Substitutions in a minibinder against the pilus assembly protein PilZ

A phenylalanine in a loop near the N terminus stands out in the binding site on PilZ, a pilus assembly protein from Gammaproteobacteria. A 79-residue helical minibinder was modelled against this site, and each mutant was compared with the baseline, meaning the best design up to that point. Every structure and binding outcome described here was computed rather than measured.

Target sequence: MNNLYSRTWDEKRDFIRMRVDTEITLAVDNSDIKVNGYCRDLSGAGMLIEVEEELTAGATCRTSLPSSNDAFPALDATVKVLRCTQVDENTFQVGAEIVEIAS

Starting binder sequence: SFEEAAEEILEFLEEVAKEINPVVIKVLKFMFIIAVANYEEKPEDLYYFFDDLLNRLKGTKYYKELKKLQKKFFKALNQ

Co-folded model of the target and the binder:
């Protein structure tokens, strides 16, 4: 019998991905570095982010996603950079894991 | 009303949270709120949200309730 459970579980994205295209600022933890960019996609496990400068894999950053309704609070998240890939001359695509949400 | 139907979806997500990571549920609630707010410009986000959630809950005790809540929600949304 194949052991399908050991092979695939950690590689799947288990929840929906929503295109949000929202301007954000990433405050890199333990530094004065702030990077401007966009959150392109949001899912229950992470964010797809675009920035104009490279971020180090493993870095943690704080960011805030505004809601489209002023009556609802922004999503204040701490994210961990899983990878950062240059996709154009001045554009880096960042896959980030959401590790904490402030209420 | 529409507001009541939307609140029922949010309460449902809290019940599912007992089996899913609380961080994931907070994000899902935020995603639902955004999808509702943007419905007129991007109605596909709501349909995708429910379709994906239904597929994940298929075979669980939550599936039947979610289908019921979804129908009530879209009736209120579409009149």
């Amino acid at each position: 019998m194949n052991n399908l459970y050991s092979r695939t579980w950690d590689e799947k994205r288990d929840f929906i991905r929503m295109r949000v295209d929202t301007e954000i600022t990433l405050a890199v933890d333990n530094s004065d570095i702030k990077v401007n960019g966009y959150c392109r996609d949001l899912s229950g496990a992470g964010m797809l982010i675009e920035v104009e400068e490279e971020l180090t894999a493993g870095a943690t950053c704080r960011t805030s996603l505004p809601s489209s309704n002023d009556a609802f609070p922004a999503l204040d998240a701490t994210v961990k950079v899983l990878r950062c890939t240059q996709v154009d001359e001045n554009t880096f695509q960042v896959g980030a894991e959401i590790v904490e949400i402030a209420s | 009303s529409f507001e009541e139907a939307a609140e029922e979806i949010l309460e449902f997500l809290e019940e599912v949270a007992k089996e899913i990571n609380p961080v994931v549920i907070k994000v899902l609630k935020f995603m639902f709120i955004i999808a509702v707010a943007n419905y007129e410009e991007k109605p596909e986000d709501l349909y995708y949200f429910f379709d994906d959630l239904l597929n994940r809950l298929k075979g669980t005790k939550y599936y039947k309730e979610l289908k019921k809540l979804q129908k009530k929600f879209f009736k209120a949304l579409n009149q």

In the starting model, binder helix 2 laid a row of hydrophobic side chains against PilZ, with Val24 and Leu28 resting on that phenylalanine, target Phe15. From helix 3, binder Asp52 and Arg56 formed hydrogen bonds to the backbone of the same loop.

Following V23M and F49D together, the binder was predicted to bind far more weakly. Binder Val23 in helix 2 had only grazed target Ile98, Val99 and Ile101, and binder Phe49 in helix 3 had brushed target Ile16. The mutant could not be placed reliably, which such light contacts do not readily explain. A longer side chain or a charge beside a hydrophobic surface may have been responsible, but the two effects were not separated.

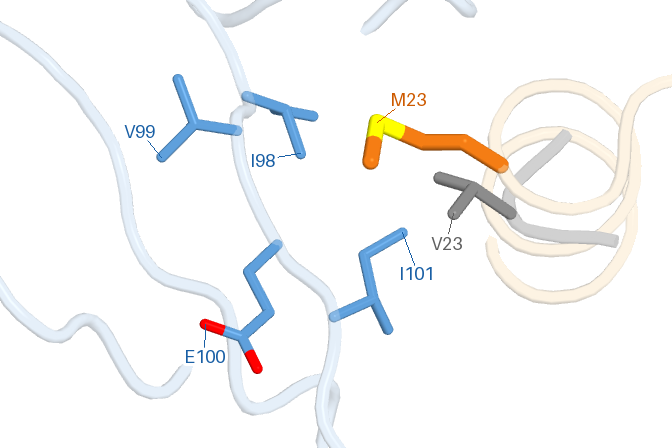
V23M near target Ile98, Val99, Glu100 and Ile101, with the old side chain in gray, the new one in orange and target residues in blue. Here and below, any dashes link polar atoms that lie close in one sampled model; the discussion ignores those that don't recur across predictions.

For Y48V, the predicted change in binding was negligible. Binder Tyr48 in helix 3 had rested against target Ile16, whereas the smaller valine made no consistent contact. Elsewhere, binder Val23 gained contact with target Ile98 and binder Val24 lost contact with target Phe15. The tyrosine ring appeared dispensable, and the baseline was retained.

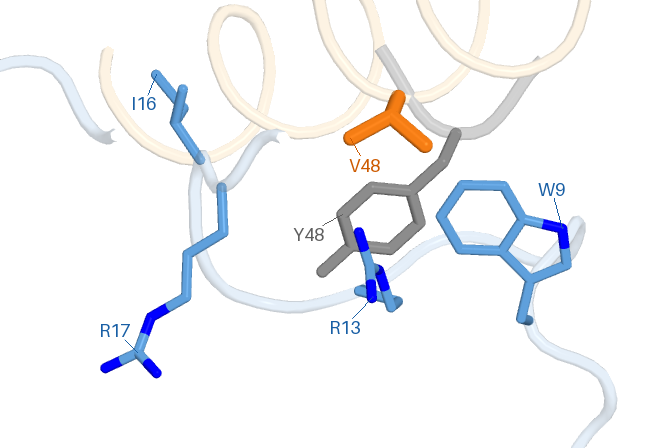
Y48V with target Trp9, Arg13, Ile16 and Arg17.

For predicted binding to PilZ, M31A was severely detrimental. Binder Met31 had reached from helix 2 to target Ile16, Met18, Leu42 and Ser43, and the alanine mutant had no dependable binding mode. A methyl group probably could not fill the space that methionine occupied between these two stretches of the target.

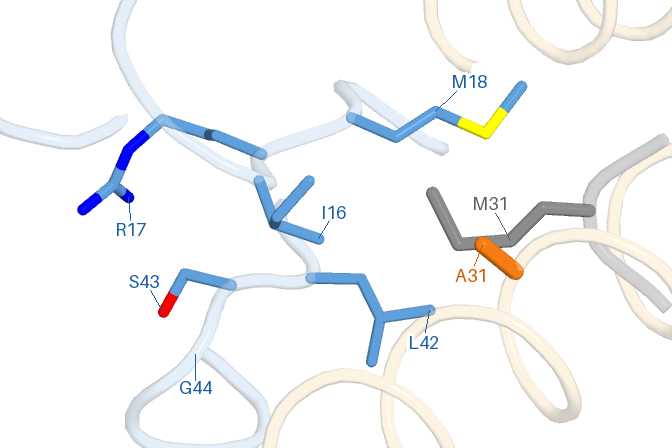
M31A among target Ile16, Met18, Leu42 and Ser43.

The I33F mutant was predicted to bind about as well as the baseline and was not kept. Both side chains at this helix 2 position lay against target Phe72, so pairing two aromatic rings brought no evident advantage. The hydrogen bond from binder Asp52 to the backbone of target Ile16 disappeared without a net penalty.

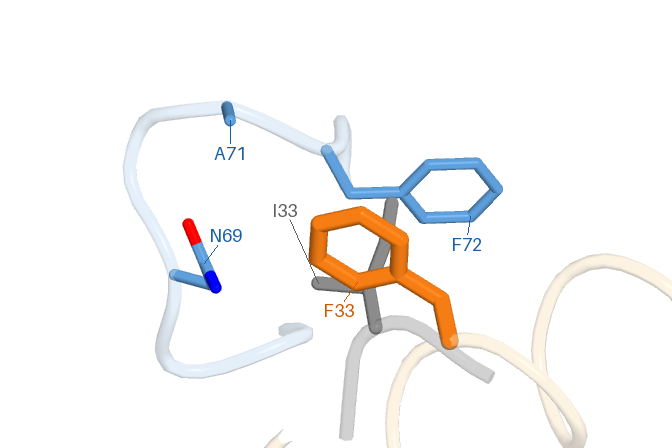
I33F beside target Asn69, Ala71 and Phe72.

Incorporating A37V left the expected affinity about the same. Binder Ala37 in helix 2 had scarcely reached target Ser68, while valine met target Asn69. Binder Val23 and Ile34 also gained contacts with target Ile98 and Ser67, respectively. Nonpolar bulk against this polar loop seemed to offer little, and the baseline stood.

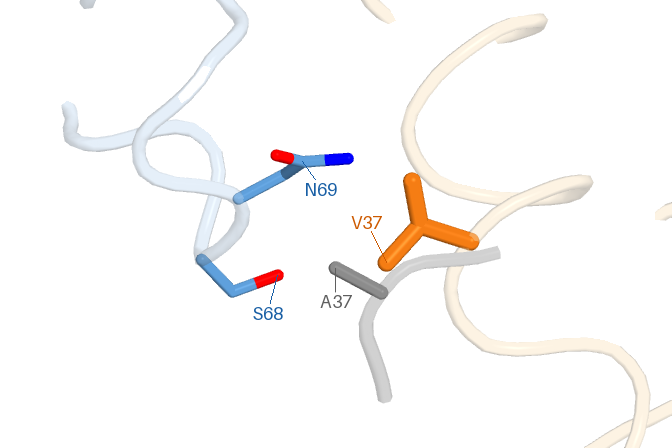
A37V beside target Ser68 and Asn69.

Computationally, the binder carrying F30M bound very unfavorably compared with the baseline. The ring of binder Phe30, in helix 2, had nestled among target Leu42, Leu65, Pro66, Ser67, Ala74 and Leu75. With methionine, no convincing complex emerged. Hydrophobicity alone was apparently insufficient, perhaps because a flexible chain cannot reproduce the broad, rigid face of a phenyl ring.

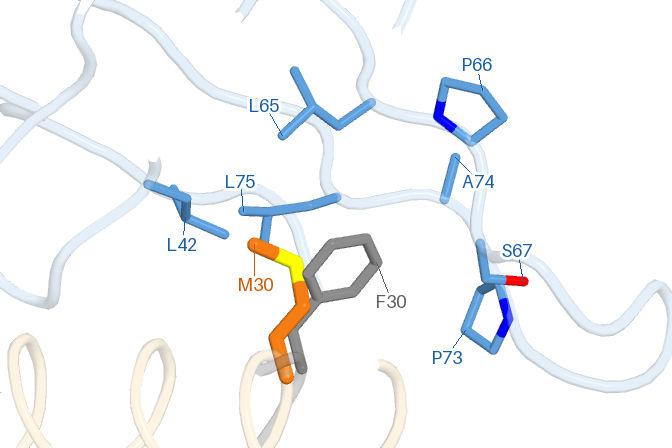
F30M, superimposed on the earlier design's pose, with target Leu42, Leu65, Pro66, Ser67, Ala74 and Leu75.

Following V27A and L28V, both in helix 2, predicted binding was far weaker. Binder Val27 had contacted target Leu42, Gly44 and Ile101, and binder Leu28 had leaned on target Phe15. The mutant's position on PilZ was uncertain. Shortening two neighboring side chains plausibly left the center of the interface underfilled, although neither substitution could be blamed individually.

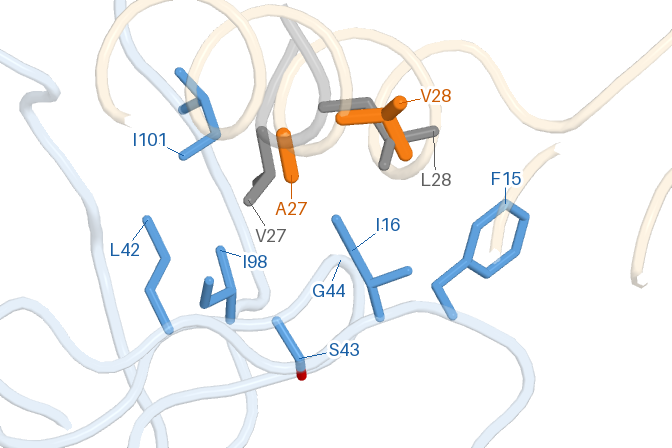
V27A and L28V, superimposed on the earlier design's pose, with target Phe15, Ile16, Leu42, Gly44 and Ile101.

The computed effect of D52Q on binding was essentially nil. Binder Asp52 had touched target Ile16 and hydrogen-bonded to its backbone. Glutamine kept the contact but bonded to the backbone of target Arg17 instead, while binder Leu28 and Ile34 picked up target Ile16 and Ser67, respectively. One backbone bond seemed to serve as well as the other, and the substitution was not adopted.

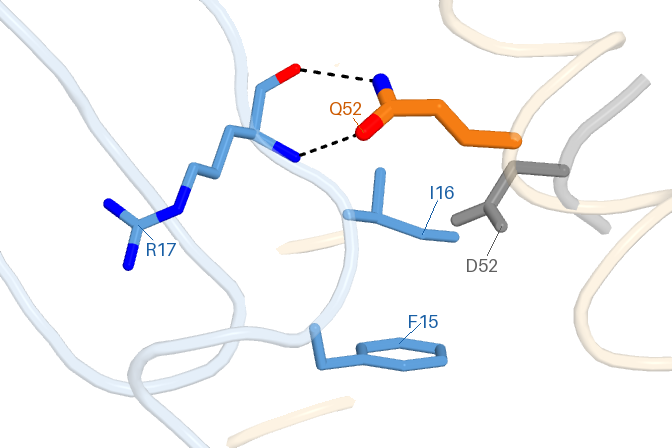
D52Q with target Phe15, Ile16 and Arg17.

For modelled binding, I20L was neutral. Binder Ile20 in helix 1 had no persistent target partner, whereas leucine reached target Trp9. Binder Leu57 also met that tryptophan and binder Val23 met target Ile98, but the bond from binder Asp52 to target Ile16 was lost. The additional contacts did not add up to an advantage, so the baseline was unchanged.

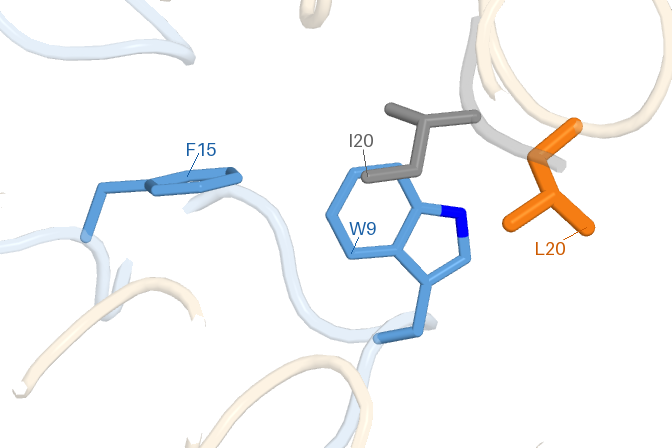
I20L near target Trp9 and Phe15.

The mutant combining D52I and R56L was predicted to bind far worse. In helix 3, binder Asp52 had bonded to the backbone of target Ile16, and binder Arg56 to that of target Arg13 and Asp14 while lying against target Phe15. No trustworthy arrangement was found for the mutant. Neither new side chain can form hydrogen bonds, so the pair may have left polar groups of the target loop without partners.

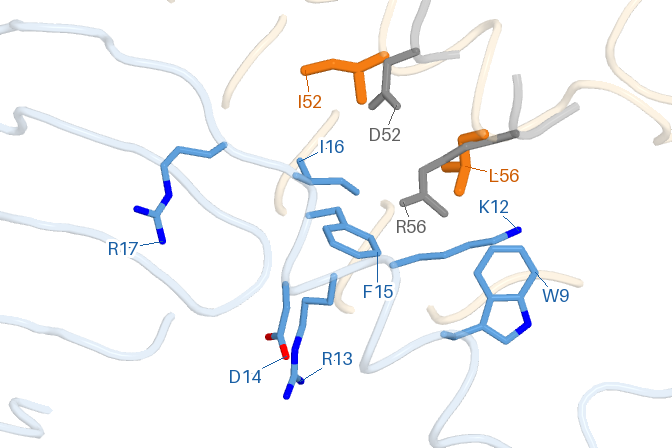
D52I and R56L with target Arg13, Asp14, Phe15, Ile16 and Arg17.

Incorporating A37R did not appreciably alter predicted affinity, and it was set aside. The arginine turned alanine's faint contact with target Ser68 into a hydrogen bond. However, binder Leu28 lost target Phe15 and binder Asp52 lost its bond to target Ile16, which may have offset the gain.

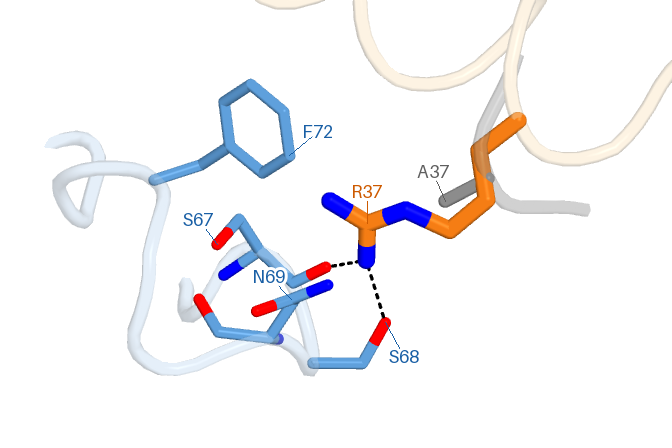
A37R with target Ser67, Ser68, Asn69 and Phe72.

Computationally, the binder carrying K26M and R56E bound comparably to the baseline, which remained the starting design. Methionine in helix 2 lay on target Ile101 as lysine had. Glutamate in helix 3 stayed against target Phe15 but lacked arginine's backbone bonds, and the bond from binder Asp52 also vanished. Binder Leu28 and Leu53 gained contact with target Ile16, and binder Val23 with target Ile98. The original backbone bonds thus appeared replaceable, possibly by this added packing.

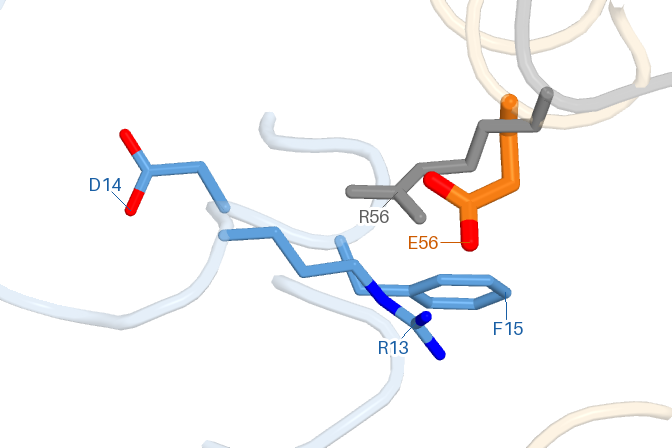
R56E beside target Arg13, Asp14 and Phe15.

Following V27T and R56E, the binder was predicted to bind more strongly, and this mutant became the baseline. Binder Thr27 gave up valine's contacts with target Leu42 and Ile101, but stayed against target Gly44 and hydrogen-bonded to its backbone. Threonine has nearly the shape of valine, and its hydroxyl suits the accessible backbone of a glycine. Binder Glu56 kept target Phe15 and exchanged arginine's backbone bonds for a salt bridge with target Arg7.

In addition, binder Lys26 bonded to the backbone of target Ile101, binder Val23 and Leu28 gained target Ile98 and Ile16, respectively, and binder Asp52 lost its backbone bond. Because R56E had brought no gain alongside K26M, the threonine was a plausible contributor, but neither substitution was tested alone.

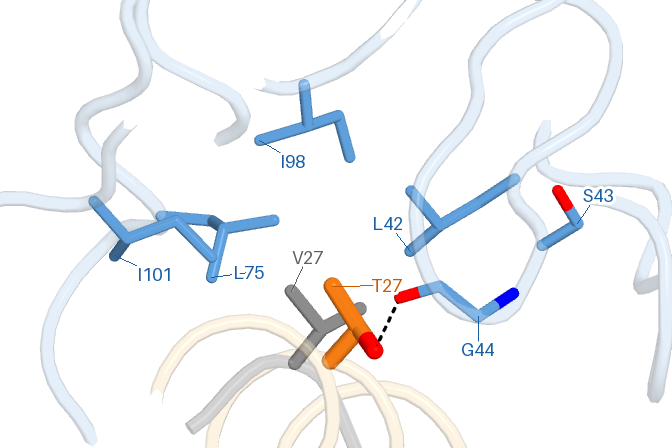
V27T with target Leu42, Ser43, Gly44 and Ile101.

For F30H, the predicted change was a decrease in binding, and phenylalanine was retained. Binder His30 hydrogen-bonded to the backbone of target Leu65 and touched target Ser67, Ala74 and Leu75, but lacked phenylalanine's packing against target Leu42, Leu65 and Pro66. The bond from binder Lys26 to target Ile101 was also lost. A smaller, more polar ring probably fitted this largely hydrophobic pocket less well, despite the new bond.

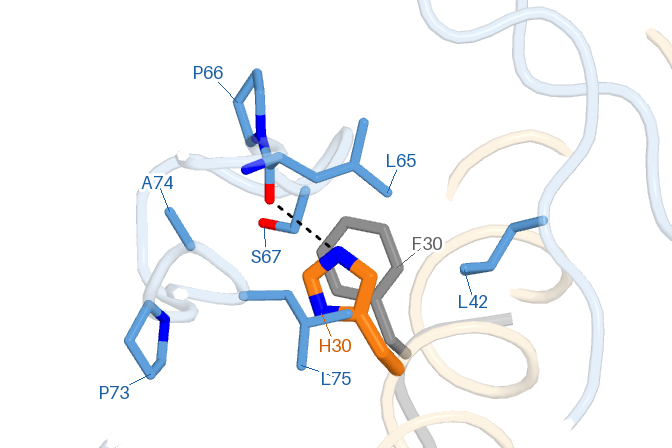
F30H among target Leu42, Leu65, Pro66, Ser67, Ala74 and Leu75.

For computed binding, N21G was beneficial, and it was carried forward. Binder Asn21, in the loop between helices 1 and 2, had touched target Trp9. Glycine made no lasting contact, while binder Phe49 gained one with target Met18. The local contacts do not explain the improvement, although glycine's backbone freedom may have let the helices settle more favorably.

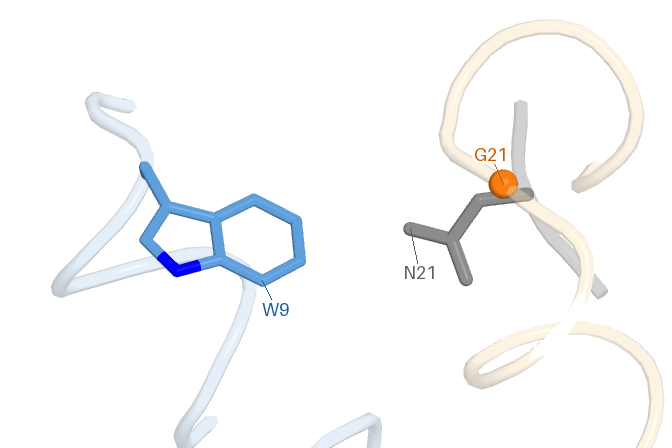
N21G near target Trp9.

The M31I mutant bound far worse in the predictions and was discarded. Isoleucine touched the same target residues as methionine (Ile16, Met18, Leu42 and Ser43), but the binder shifted. Binder Thr27 and Asp45 gained target Leu42 and Met18, respectively. Meanwhile, binder Val16 lost its backbone hydrogen bond to target Tyr5, binder Ile20 left target Leu4, and binder Val23 left target Ala45. The shorter, β-branched side chain may have reached its partners only by displacing the rest of the interface.

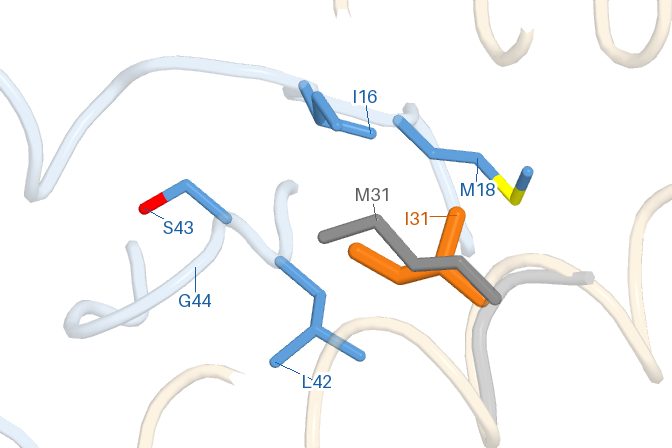
M31I among target Ile16, Met18, Leu42, Ser43 and Gly44.

Incorporating A37S raised the predicted affinity and gave a new baseline. Binder Ala37 had only skimmed target Ser68 and Asn69, whereas serine hydrogen-bonded to Asn69. Binder Phe30 also regained contact with target Ala74. Since valine and arginine had been neutral here, a hydrogen bond made with little added bulk may suit this loop best, although those mutants were built on an earlier baseline.

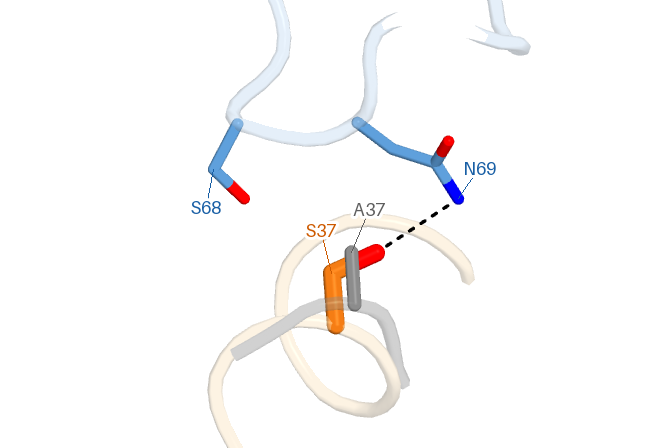
A37S beside target Ser68 and Asn69.

The best design overall carried N21G, V27T, A37S and R56E. It was predicted to bind far better than the starting design, and its interface was modelled with confidence.

Final binder sequence: SFEEAAEEILEFLEEVAKEIGPVVIKTLKFMFIIAVSNYEEKPEDLYYFFDDLLNELKGTKYYKELKKLQKKFFKALNQ

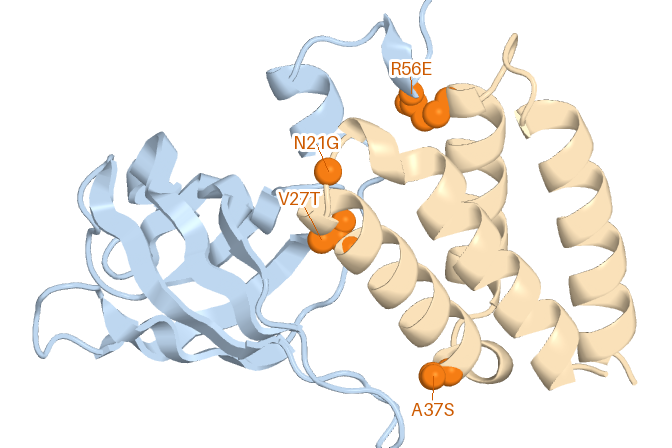
The whole final complex, with the target in pale blue, the binder in pale orange and the side chains that differ from the start as orange spheres.

Taken together, the predictions favored a binder anchored by helix 2, with a phenyl ring at position 30 in the pocket around target Leu42, Leu65 and Leu75, and a long, unbranched methionine at position 31 among target Ile16, Met18 and Leu42. Around these anchors, they favored serine at binder position 37 for target Asn69, glycine in the loop at 21, and the combination of threonine at 27 for the backbone of target Gly44 with glutamate at 56 for target Arg7. In the final model, binder Val24, Leu28, Phe49 and Leu53 gave hydrophobic cover to target Phe15 and Ile16, while binder Val16, Ile20, Glu56, Leu57, Thr60 and Tyr62 engaged the target from Asn3 to Tyr5.

The single substitutions tried at binder positions 20, 33, 48 and 52 made little predicted difference. The predictions disfavored methionine or histidine at 30 and alanine or isoleucine at 31. They also disfavored three paired changes: shortening 27 and 28, making both 52 and 56 hydrophobic, and combining methionine at 23 with aspartate at 49.